# Swaps in a minibinder against a conjugal transfer nickase/helicase domain-containing protein

The target was a conjugal transfer nickase/helicase domain-containing protein from Enterobacterales, possibly a single domain of it.

Target sequence: MRPGEAFWQWLVTGCRSGSLIPNKPDGRIHLVAGYVFLRAPGIFHQYLTETNVPGEDKARLQKAFERLGHHRQDNGTMYTCQLYQNEQREGRFQKLSGYLVLASKIFKGDNNPGDNPLLIVI

Starting binder: MLEAYLEEFERLLRKADRMYERDMRELRSSGRSSREAERAVVEFYRKMLEDALYLFLDQVRRDFPGERGYARREAEREIRETLSSRFRRLFQ

The two are predicted to dock like this:
């Protein structure tokens, strides 16, 4: 299986089975307004760590994912979000970069998790 | 300082507008448009508008607590007017 396809299958299978839980504070997978936000490069690092794939380069994997074309593409390849630690959005936030993918490509039907209320799209 | 927040707000709105137009155009031209896919594009656009407003209001609240009450109210009114037409168009 090609590396990008293996990563994609891991992501979809993990999200559907519950082994990958979205919307965790330190997580790389978040729901936002009908899309899944995949924090990069961290999500690829997580895949390589969890699947123990020898010799695979994070940068090459990221480009292989991009070639699949599942993510939303505009003038740039990635989107930026701010992730807060509380719903009042008080205090500091993390600036995250990543990909947006329609949630229907990862989750079946109405089986979507709820949006992460801590995430602001910028 | 208030002007800087207004400029950032407008930048975020222009970004939201461009992303909406591109995403919708790509969906429709690809022949893969579906009710669910178009609704997701609309909802993401709404999220970006709401987040832009939130960021502006939060920044103003923190930096101008009661100070420049008239100028603050005028800026907030202008922003709400700017947003209302975009929201109205989305909801038809």
């Amino acid at each position: 299986m090609r590396p990008g396809e293996a990563f994609w299958q891991w992501l979809v299978t993990g999200c559907r089975s519950g082994s990958l839980i979205p919307n965790k504070p330190d997580g790389r997978i978040h729901l936002v307004a009908g899309y899944v936000f995949l924090r990069a490069p961290g999500i690829f690092h997580q895949y390589l760590t969890e699947t123990n794939v020898p010799g695979e380069d994070k940068a090459r994997l990221q480009k292989a994912f991009e070639r699949l074309g599942h993510h939303r593409q505009d003038n740039g390849t990635m989107y930026t979000c701010q992730l807060y630690q509380n719903e009042q959005r008080e205090g500091r936030f993390q600036k995250l970069s990543g990909y947006l993918v329609l949630a229907s490509k990862i989750f079946k039907g109405d089986n979507n998790p709820g949006d992460n209320p801590l995430l602001i799209v910028i | 300082m208030l002007e800087a927040y207004l400029e950032e707000f407008e930048r975020l709105l222009r970004k939201a507008d461009r992303m909406y137009e591109r995403d919708m155009r790509e969906l429709r031209s690809s022949g893969r448009s579906s009710r669910e896919a178009e609704r997701a594009v609309v909802e993401f656009y709404r999220k970006m508008l709401e987040d832009a407003l939130y960021l502006f209001l939060d920044q103003v609240r923190r930096d101008f607590p009661g100070e420049r009450g008239y100028a603050r109210r005028e800026a907030e009114r202008e922003i709400r007017e700017t947003l209302s037409s975009r929201f109205r168009r989305l909801f038809q």

All structures and binding effects described here were computed, and none was measured.

## K47D

The first variant replaced Lys47, in the binder's second helix, with a negatively charged aspartate. The starting design had no reliable placement on the target, so the lysine had no assignable partners. The swap was predicted to diminish binding. The variant's position was just as uncertain, leaving no contacts to explain the result, and the starting design remained the incumbent.

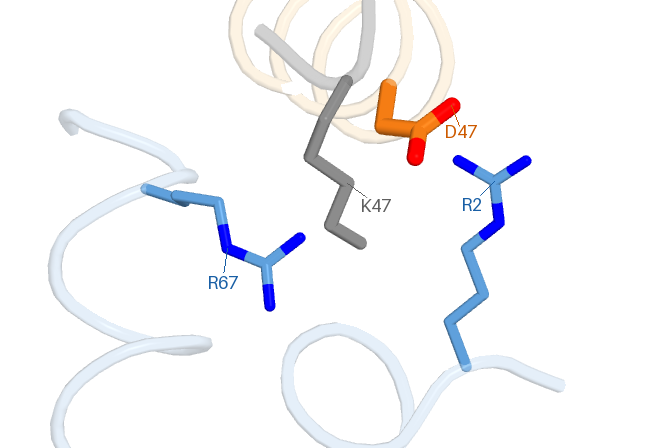
K47D near target Arg2 and Arg67, with the old binder laid onto the new pose, the old side chain gray, the new one orange and target residues blue. Throughout, dashed lines are the polar contacts of just the one model drawn; the description keeps to bonds found in a majority of the models.

## Y54Q

Binder Tyr54, also in helix 2 and without known partners, became glutamine. Predicted binding diminished, and the tyrosine stayed. Glutamine can form hydrogen bonds but has no flat ring for packing, a possible cost that the still unsettled complex could not confirm.

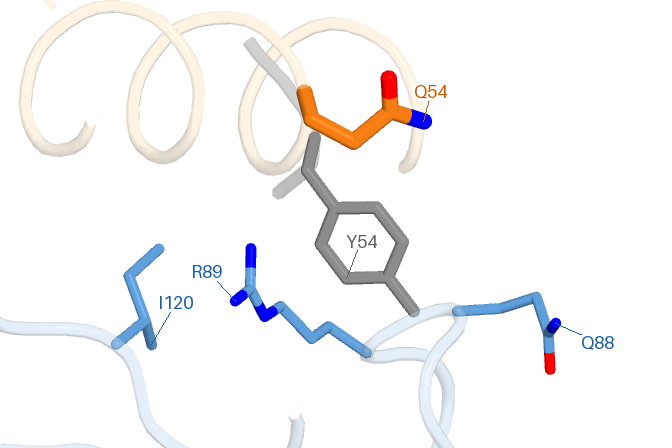
Y54Q with target Gln88, Arg89 and Ile120.

## M19K

In the binder's first helix, Met19 was swapped for lysine. What the methionine touched was unknown. This variant was predicted to diminish binding and was dropped. It found no dependable docking position, though putting a charge on a long, nonpolar side chain may have spoiled a packing surface.

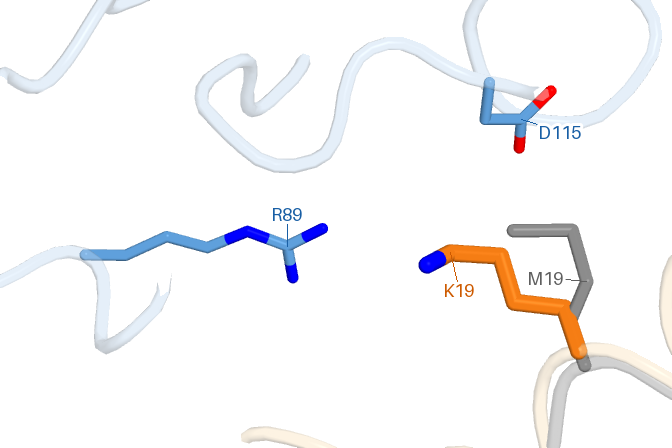
M19K beside target Arg89 and Asp115, with the old binder laid onto the new pose.

## D51Y

Tyrosine took the place of binder Asp51, a helix 2 residue with no established contacts. The prediction was for diminished binding, so the incumbent stood. Trading a small acid for a large ring did not settle the binder on the target, and the cause of the loss was unclear.

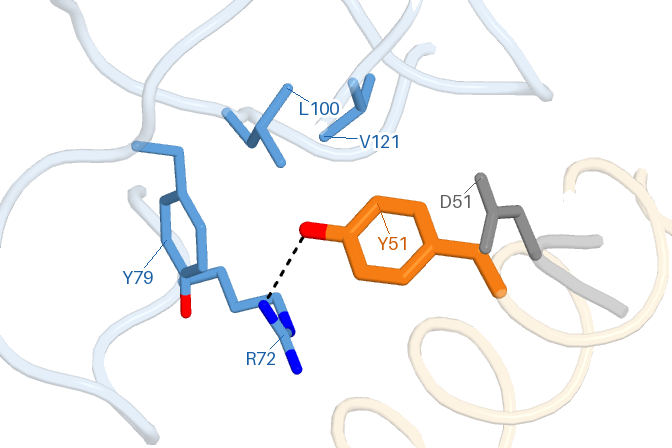
D51Y among target Arg72, Tyr79, Leu100 and Val121, with the old binder laid onto the new pose.

## L12E

Binder Leu12 in helix 1, whose partners were likewise undefined, was changed to glutamate. Binding was predicted to diminish, and the swap was discarded. No trustworthy interface emerged. Leucines often help hold helical bundles together, so the charge may have disturbed the binder itself.

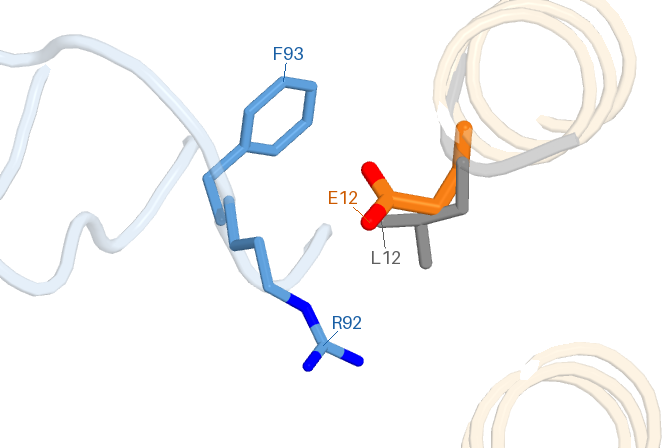
L12E near target Arg92 and Phe93, with the old binder laid onto the new pose.

## K47L and M48Y

Two neighbors in the binder's helix 2 changed together, Lys47 to leucine and Met48 to tyrosine. Neither original residue had identifiable target contacts. The pair was predicted to diminish binding and was not kept. The less charged, more aromatic surface produced no convincing complex, and the effects of the two swaps could not be separated.

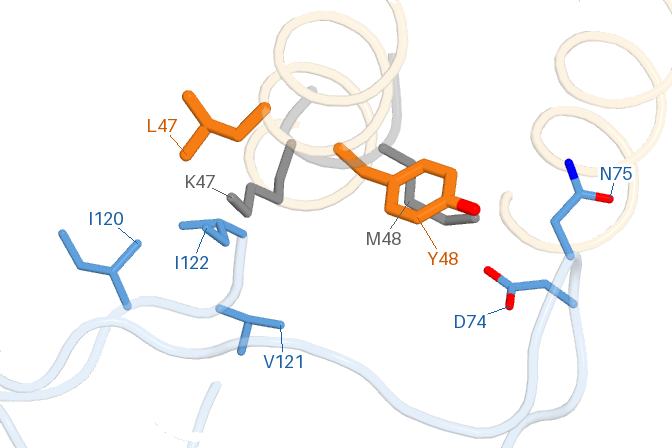
K47L and M48Y with target Asp74, Asn75, Ile120, Val121 and Ile122, the old binder laid onto the new pose.

## D51V and L55M

This variant put valine at binder Asp51 and methionine at Leu55, one turn further along helix 2. Both positions lacked defined partners. Together the swaps diminished predicted binding, leaving the incumbent in place. Valine removes a charge and suits helices rather poorly, but with the docking unresolved, neither swap could be singled out.

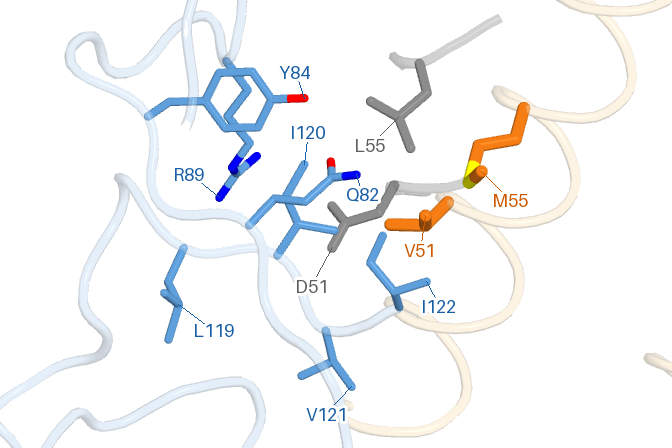
D51V and L55M with target Tyr84, Arg89, Ile120, Val121 and Ile122.

## L55F

Binder Leu55, still without assigned contacts, was next changed alone to phenylalanine. This swap was predicted to diminish binding, and leucine was retained. The larger hydrophobic side chain did not anchor the binder anywhere definite, so no contact accounted for the outcome.

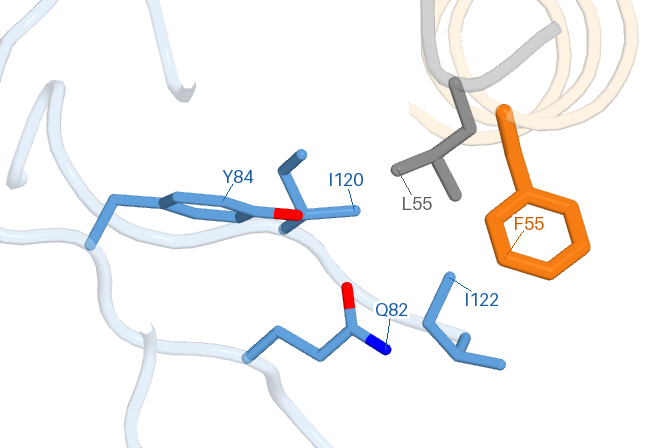
L55F with target Gln82, Tyr84, Ile120 and Ile122.

## D23N

Asp23, in the binder's helix 1, became asparagine, which has nearly the same shape but no charge. The aspartate's partners were undetermined. Diminished binding was predicted, and the variant was set aside. Its placement remained doubtful, although so conservative a swap hinted that the negative charge mattered.

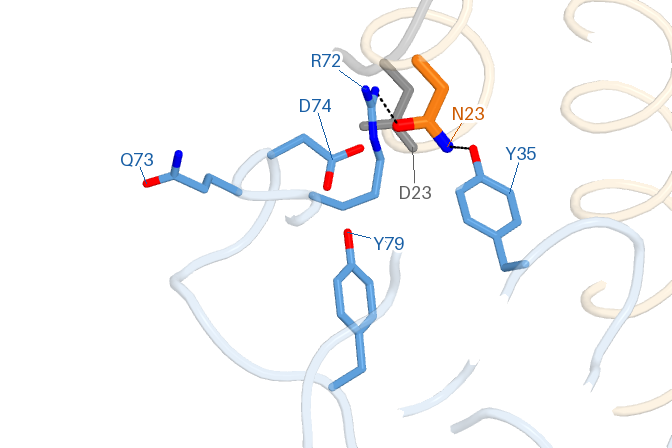
D23N with target Tyr35, Arg72, Asp74 and Tyr79.

## D51N and I79L

Asparagine replaced binder Asp51 in helix 2, while leucine replaced Ile79 in helix 3. Neither old residue could be matched to a target partner. The combination was predicted to diminish binding and was rejected, again without a credible interface. Every variant lacking the acid at position 51 had fared worse, though here the other swap might have contributed.

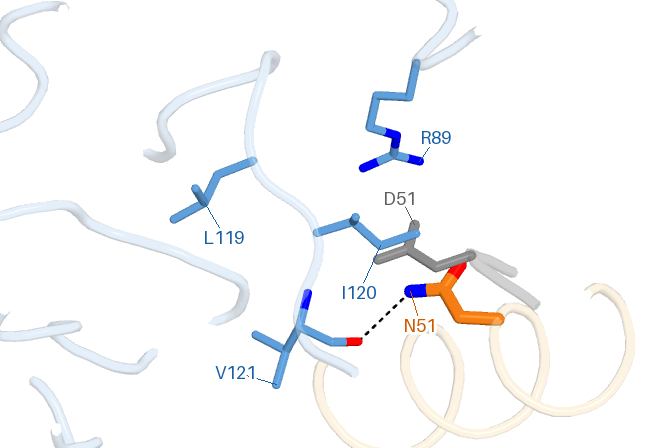
D51N with target Arg89, Leu119, Ile120 and Val121.

## K15M

Binder Lys15, a helix 1 residue with no known contacts, was swapped for methionine. The change diminished predicted binding, so the starting design was still the incumbent. Methionine keeps much of lysine's length without its charged amino group, but the binder's position was too uncertain to show why that mattered.

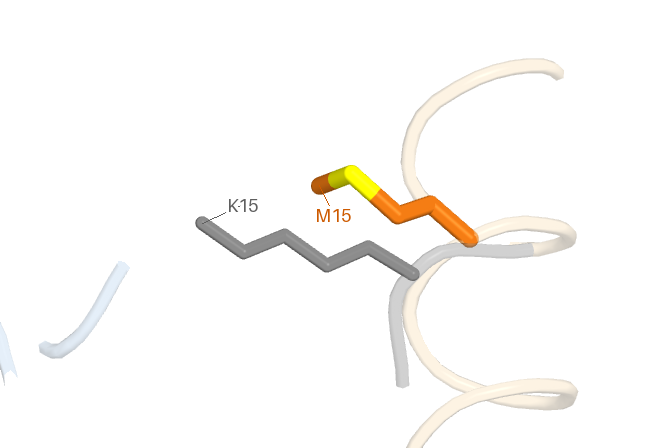
K15M, with the old binder laid onto the new pose and no target residue close enough to be drawn.

## E43R

The charge at binder Glu43 in helix 2 was reversed with arginine. The glutamate had no assignable partners. This swap was predicted to boost binding, and the variant became the incumbent.

The binder now had a defined position, with Arg43 resting against target Ala33 and forming a salt bridge with target Asp115. A glutamate would be expected to repel that aspartate, so turning repulsion into attraction probably helped seat the helix.

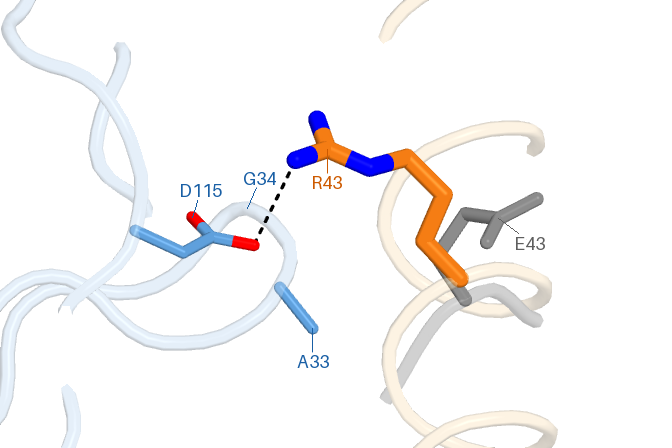
E43R with target Ala33, Gly34 and Asp115.

## Y54H

In the new incumbent, binder Tyr54 lay against target Arg89 and Ile120 and hydrogen-bonded to the backbone of Arg89. It was swapped for histidine. The variant was predicted to boost binding greatly and took over as incumbent.

His54 made the same contacts, so they did not explain the gain. Its smaller ring may have fitted better between the target's loop and strand while still offering a hydrogen bond. A need for a compact polar ring would also fit the earlier loss with glutamine, although that swap was made in the starting design.

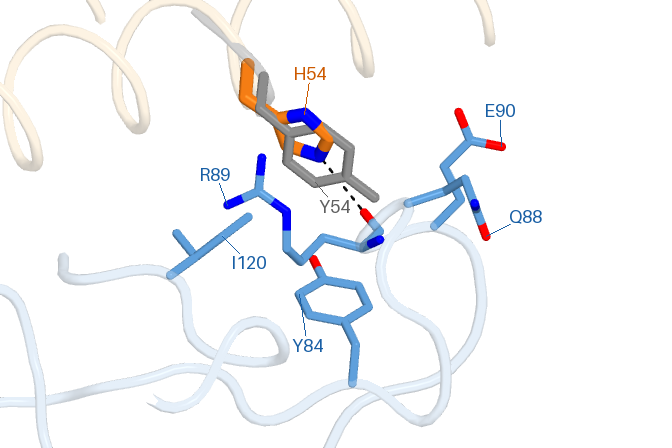
Y54H with target Tyr84, Gln88, Arg89, Glu90 and Ile120.

## M19L

Binder Met19 now nestled against target Arg72 and Tyr79, and its backbone hydrogen-bonded to Arg72. Leucine was tried in its place. Binding was predicted to diminish, so methionine stayed.

Leu19 still touched both residues and also reached target Asp74, as did binder Arg22, but the backbone hydrogen bond was gone. The branched side chain may have shifted the helix enough to break it. Taken with the lysine variant, this suggested a preference for a side chain both flexible and uncharged.

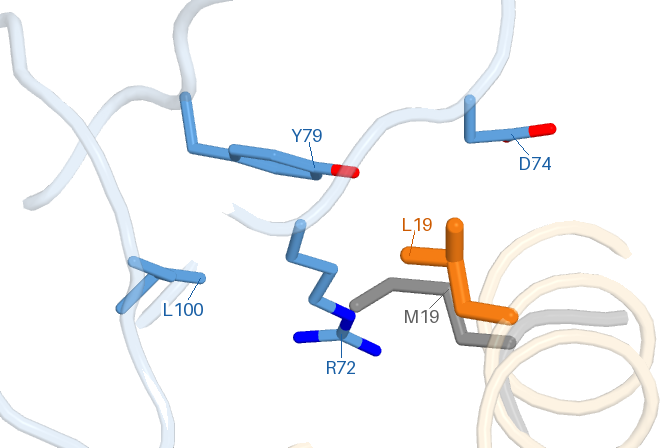
M19L with target Arg72, Asp74, Tyr79 and Leu100.

## D23W

One turn along helix 1, binder Asp23 hydrogen-bonded to target Tyr35 and sat against target Arg72, forming a salt bridge with it. The swap introduced tryptophan. Predicted binding diminished sharply, and the incumbent was kept.

The variant could no longer be placed reliably on the target. Tryptophan cannot make the salt bridge and probably crowded the site. Since asparagine had also fared worse, the negative charge seemed to matter as well as the small size.

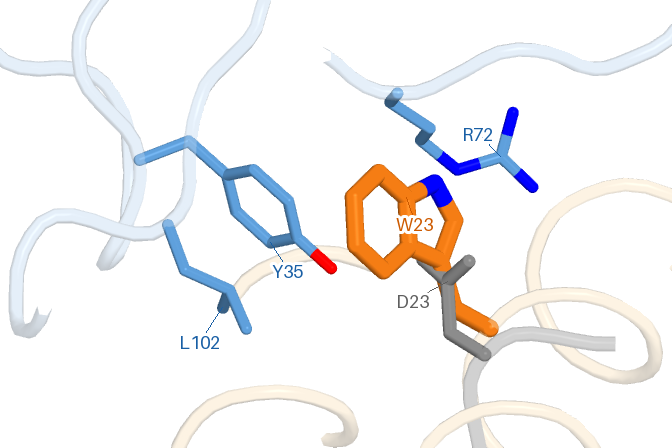
D23W with target Tyr35, Arg72 and Leu102, the variant laid onto the earlier design's pose.

## K47R and D51G

This variant changed binder Lys47 to arginine and Asp51 to glycine. Lys47 had stretched across target Val32, Ala33 and Val121 and hydrogen-bonded to the backbone of target Leu119, despite the nearby positive charge of target Arg89. Asp51 had formed a salt bridge with that arginine, touched target Ile120 and hydrogen-bonded to the backbone of Val121. The pair was predicted to diminish binding severely and was discarded.

The well-defined complex was lost. Glycine removes the side chain and tends to loosen helices, while arginine's broad tip may not fit where lysine's did. Either or both could have been responsible.

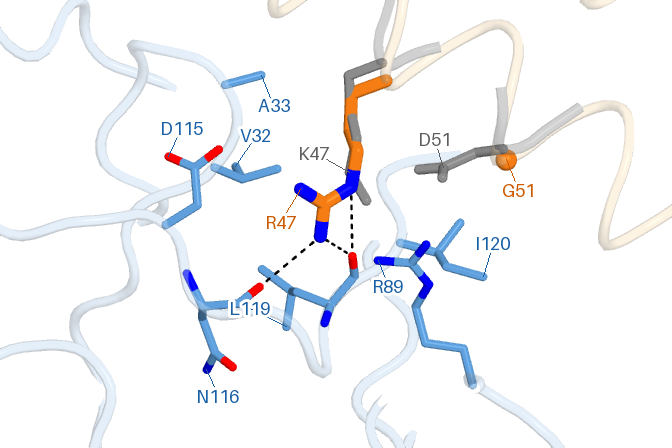
K47R and D51G with target Val32, Ala33, Arg89, Asp115, Leu119 and Ile120.

## A37N and R61K

At opposite ends of the binder's helix 2, Ala37 became asparagine and Arg61 became lysine. The alanine had no consistent target partner, and the arginine only grazed target Glu90. These swaps were predicted to boost binding, and both passed into the incumbent.

Asn37 hydrogen-bonded to target Ser104, while Lys61 remained at the fringe of Glu90. Binder Phe44 also gained a hydrogen bond between its backbone and that of target Ala33. The added bonds offered a plausible explanation, but neither swap was tested alone.

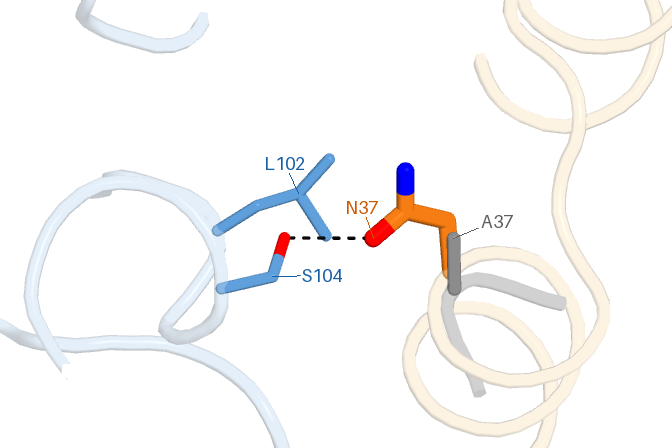
A37N with target Leu102 and Ser104.

## E26N and E78R

Binder Glu26 in helix 1 was changed to asparagine, and Glu78 in helix 3 to arginine. Neither glutamate had any lasting contact with the target. A boost in binding was predicted, making this variant the incumbent.

The new residues made no persistent contacts either. Binder Leu12 even lost its packing against target Ile122, and binder Arg22 lost a hydrogen bond to the backbone of target Gln73. The contacts therefore did not explain the gain, which might have come from the binder's more positive charge or from changes within its fold.

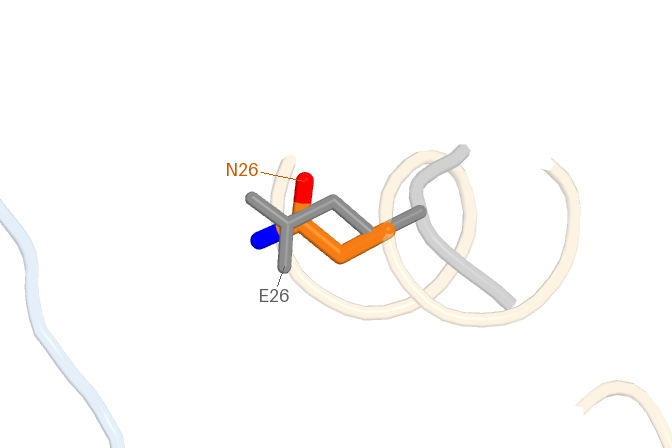
E26N, with no target residue close enough to be drawn.

## The overall best design

The best design carried E26N, A37N, E43R, Y54H, R61K and E78R. Its interface was modelled with confidence, and its predicted binding was far better than that of the starting design.

Final binder: MLEAYLEEFERLLRKADRMYERDMRNLRSSGRSSRENERAVVRFYRKMLEDALHLFLDQVKRDFPGERGYARREAERRIRETLSSRFRRLFQ

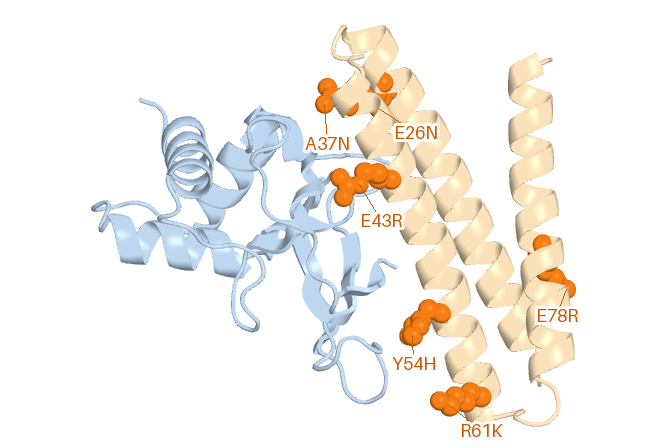
The whole final complex, with the target pale blue, the binder pale orange and side chains that differ from the start as orange spheres.

## What the predictions favored against this target

The binder's helix 2 carried most of the interface. The predictions favored arginine at 43 to pair with target Asp115 and a compact polar ring, histidine, at 54 beside target Arg89 and Ile120. Between them, they favored keeping Lys47 and Asp51, which hydrogen-bonded to the backbone of the target's Leu119 to Val121 strand, with Asp51 also pairing with Arg89.

Hydrophobic packing came from binder Phe44, against target Val32, Tyr35, Leu100 and Val121, and from binder Leu55, against target Ile120. Small binder Ala40 sat against target Gly34, though neither it nor Phe44 was varied. At the helix ends, Asn37 bonded to target Ser104 and Lys61 formed a salt bridge with target Glu90 in the final complex, but these two were favored only as a pair.

On helix 1, the predictions favored a flexible, uncharged methionine at 19 against target Arg72 and Tyr79, and a small acid at 23 for target Arg72 and Tyr35. Binder Lys15 hydrogen-bonded to the backbone of target Ile122, and binder Arg22 paired with target Asp74.

The predictions disfavored acids at binder positions 12, 43 and 47, lysine or leucine at 19, methionine at 15, glutamine at 54, phenylalanine at 55, and every variant that removed Asp23 or Asp51. Many of those comparisons involved an uncertainly placed binder or paired swaps, so they were weaker guides. The clearest single warning was against replacing Asp23 with a bulky, uncharged ring.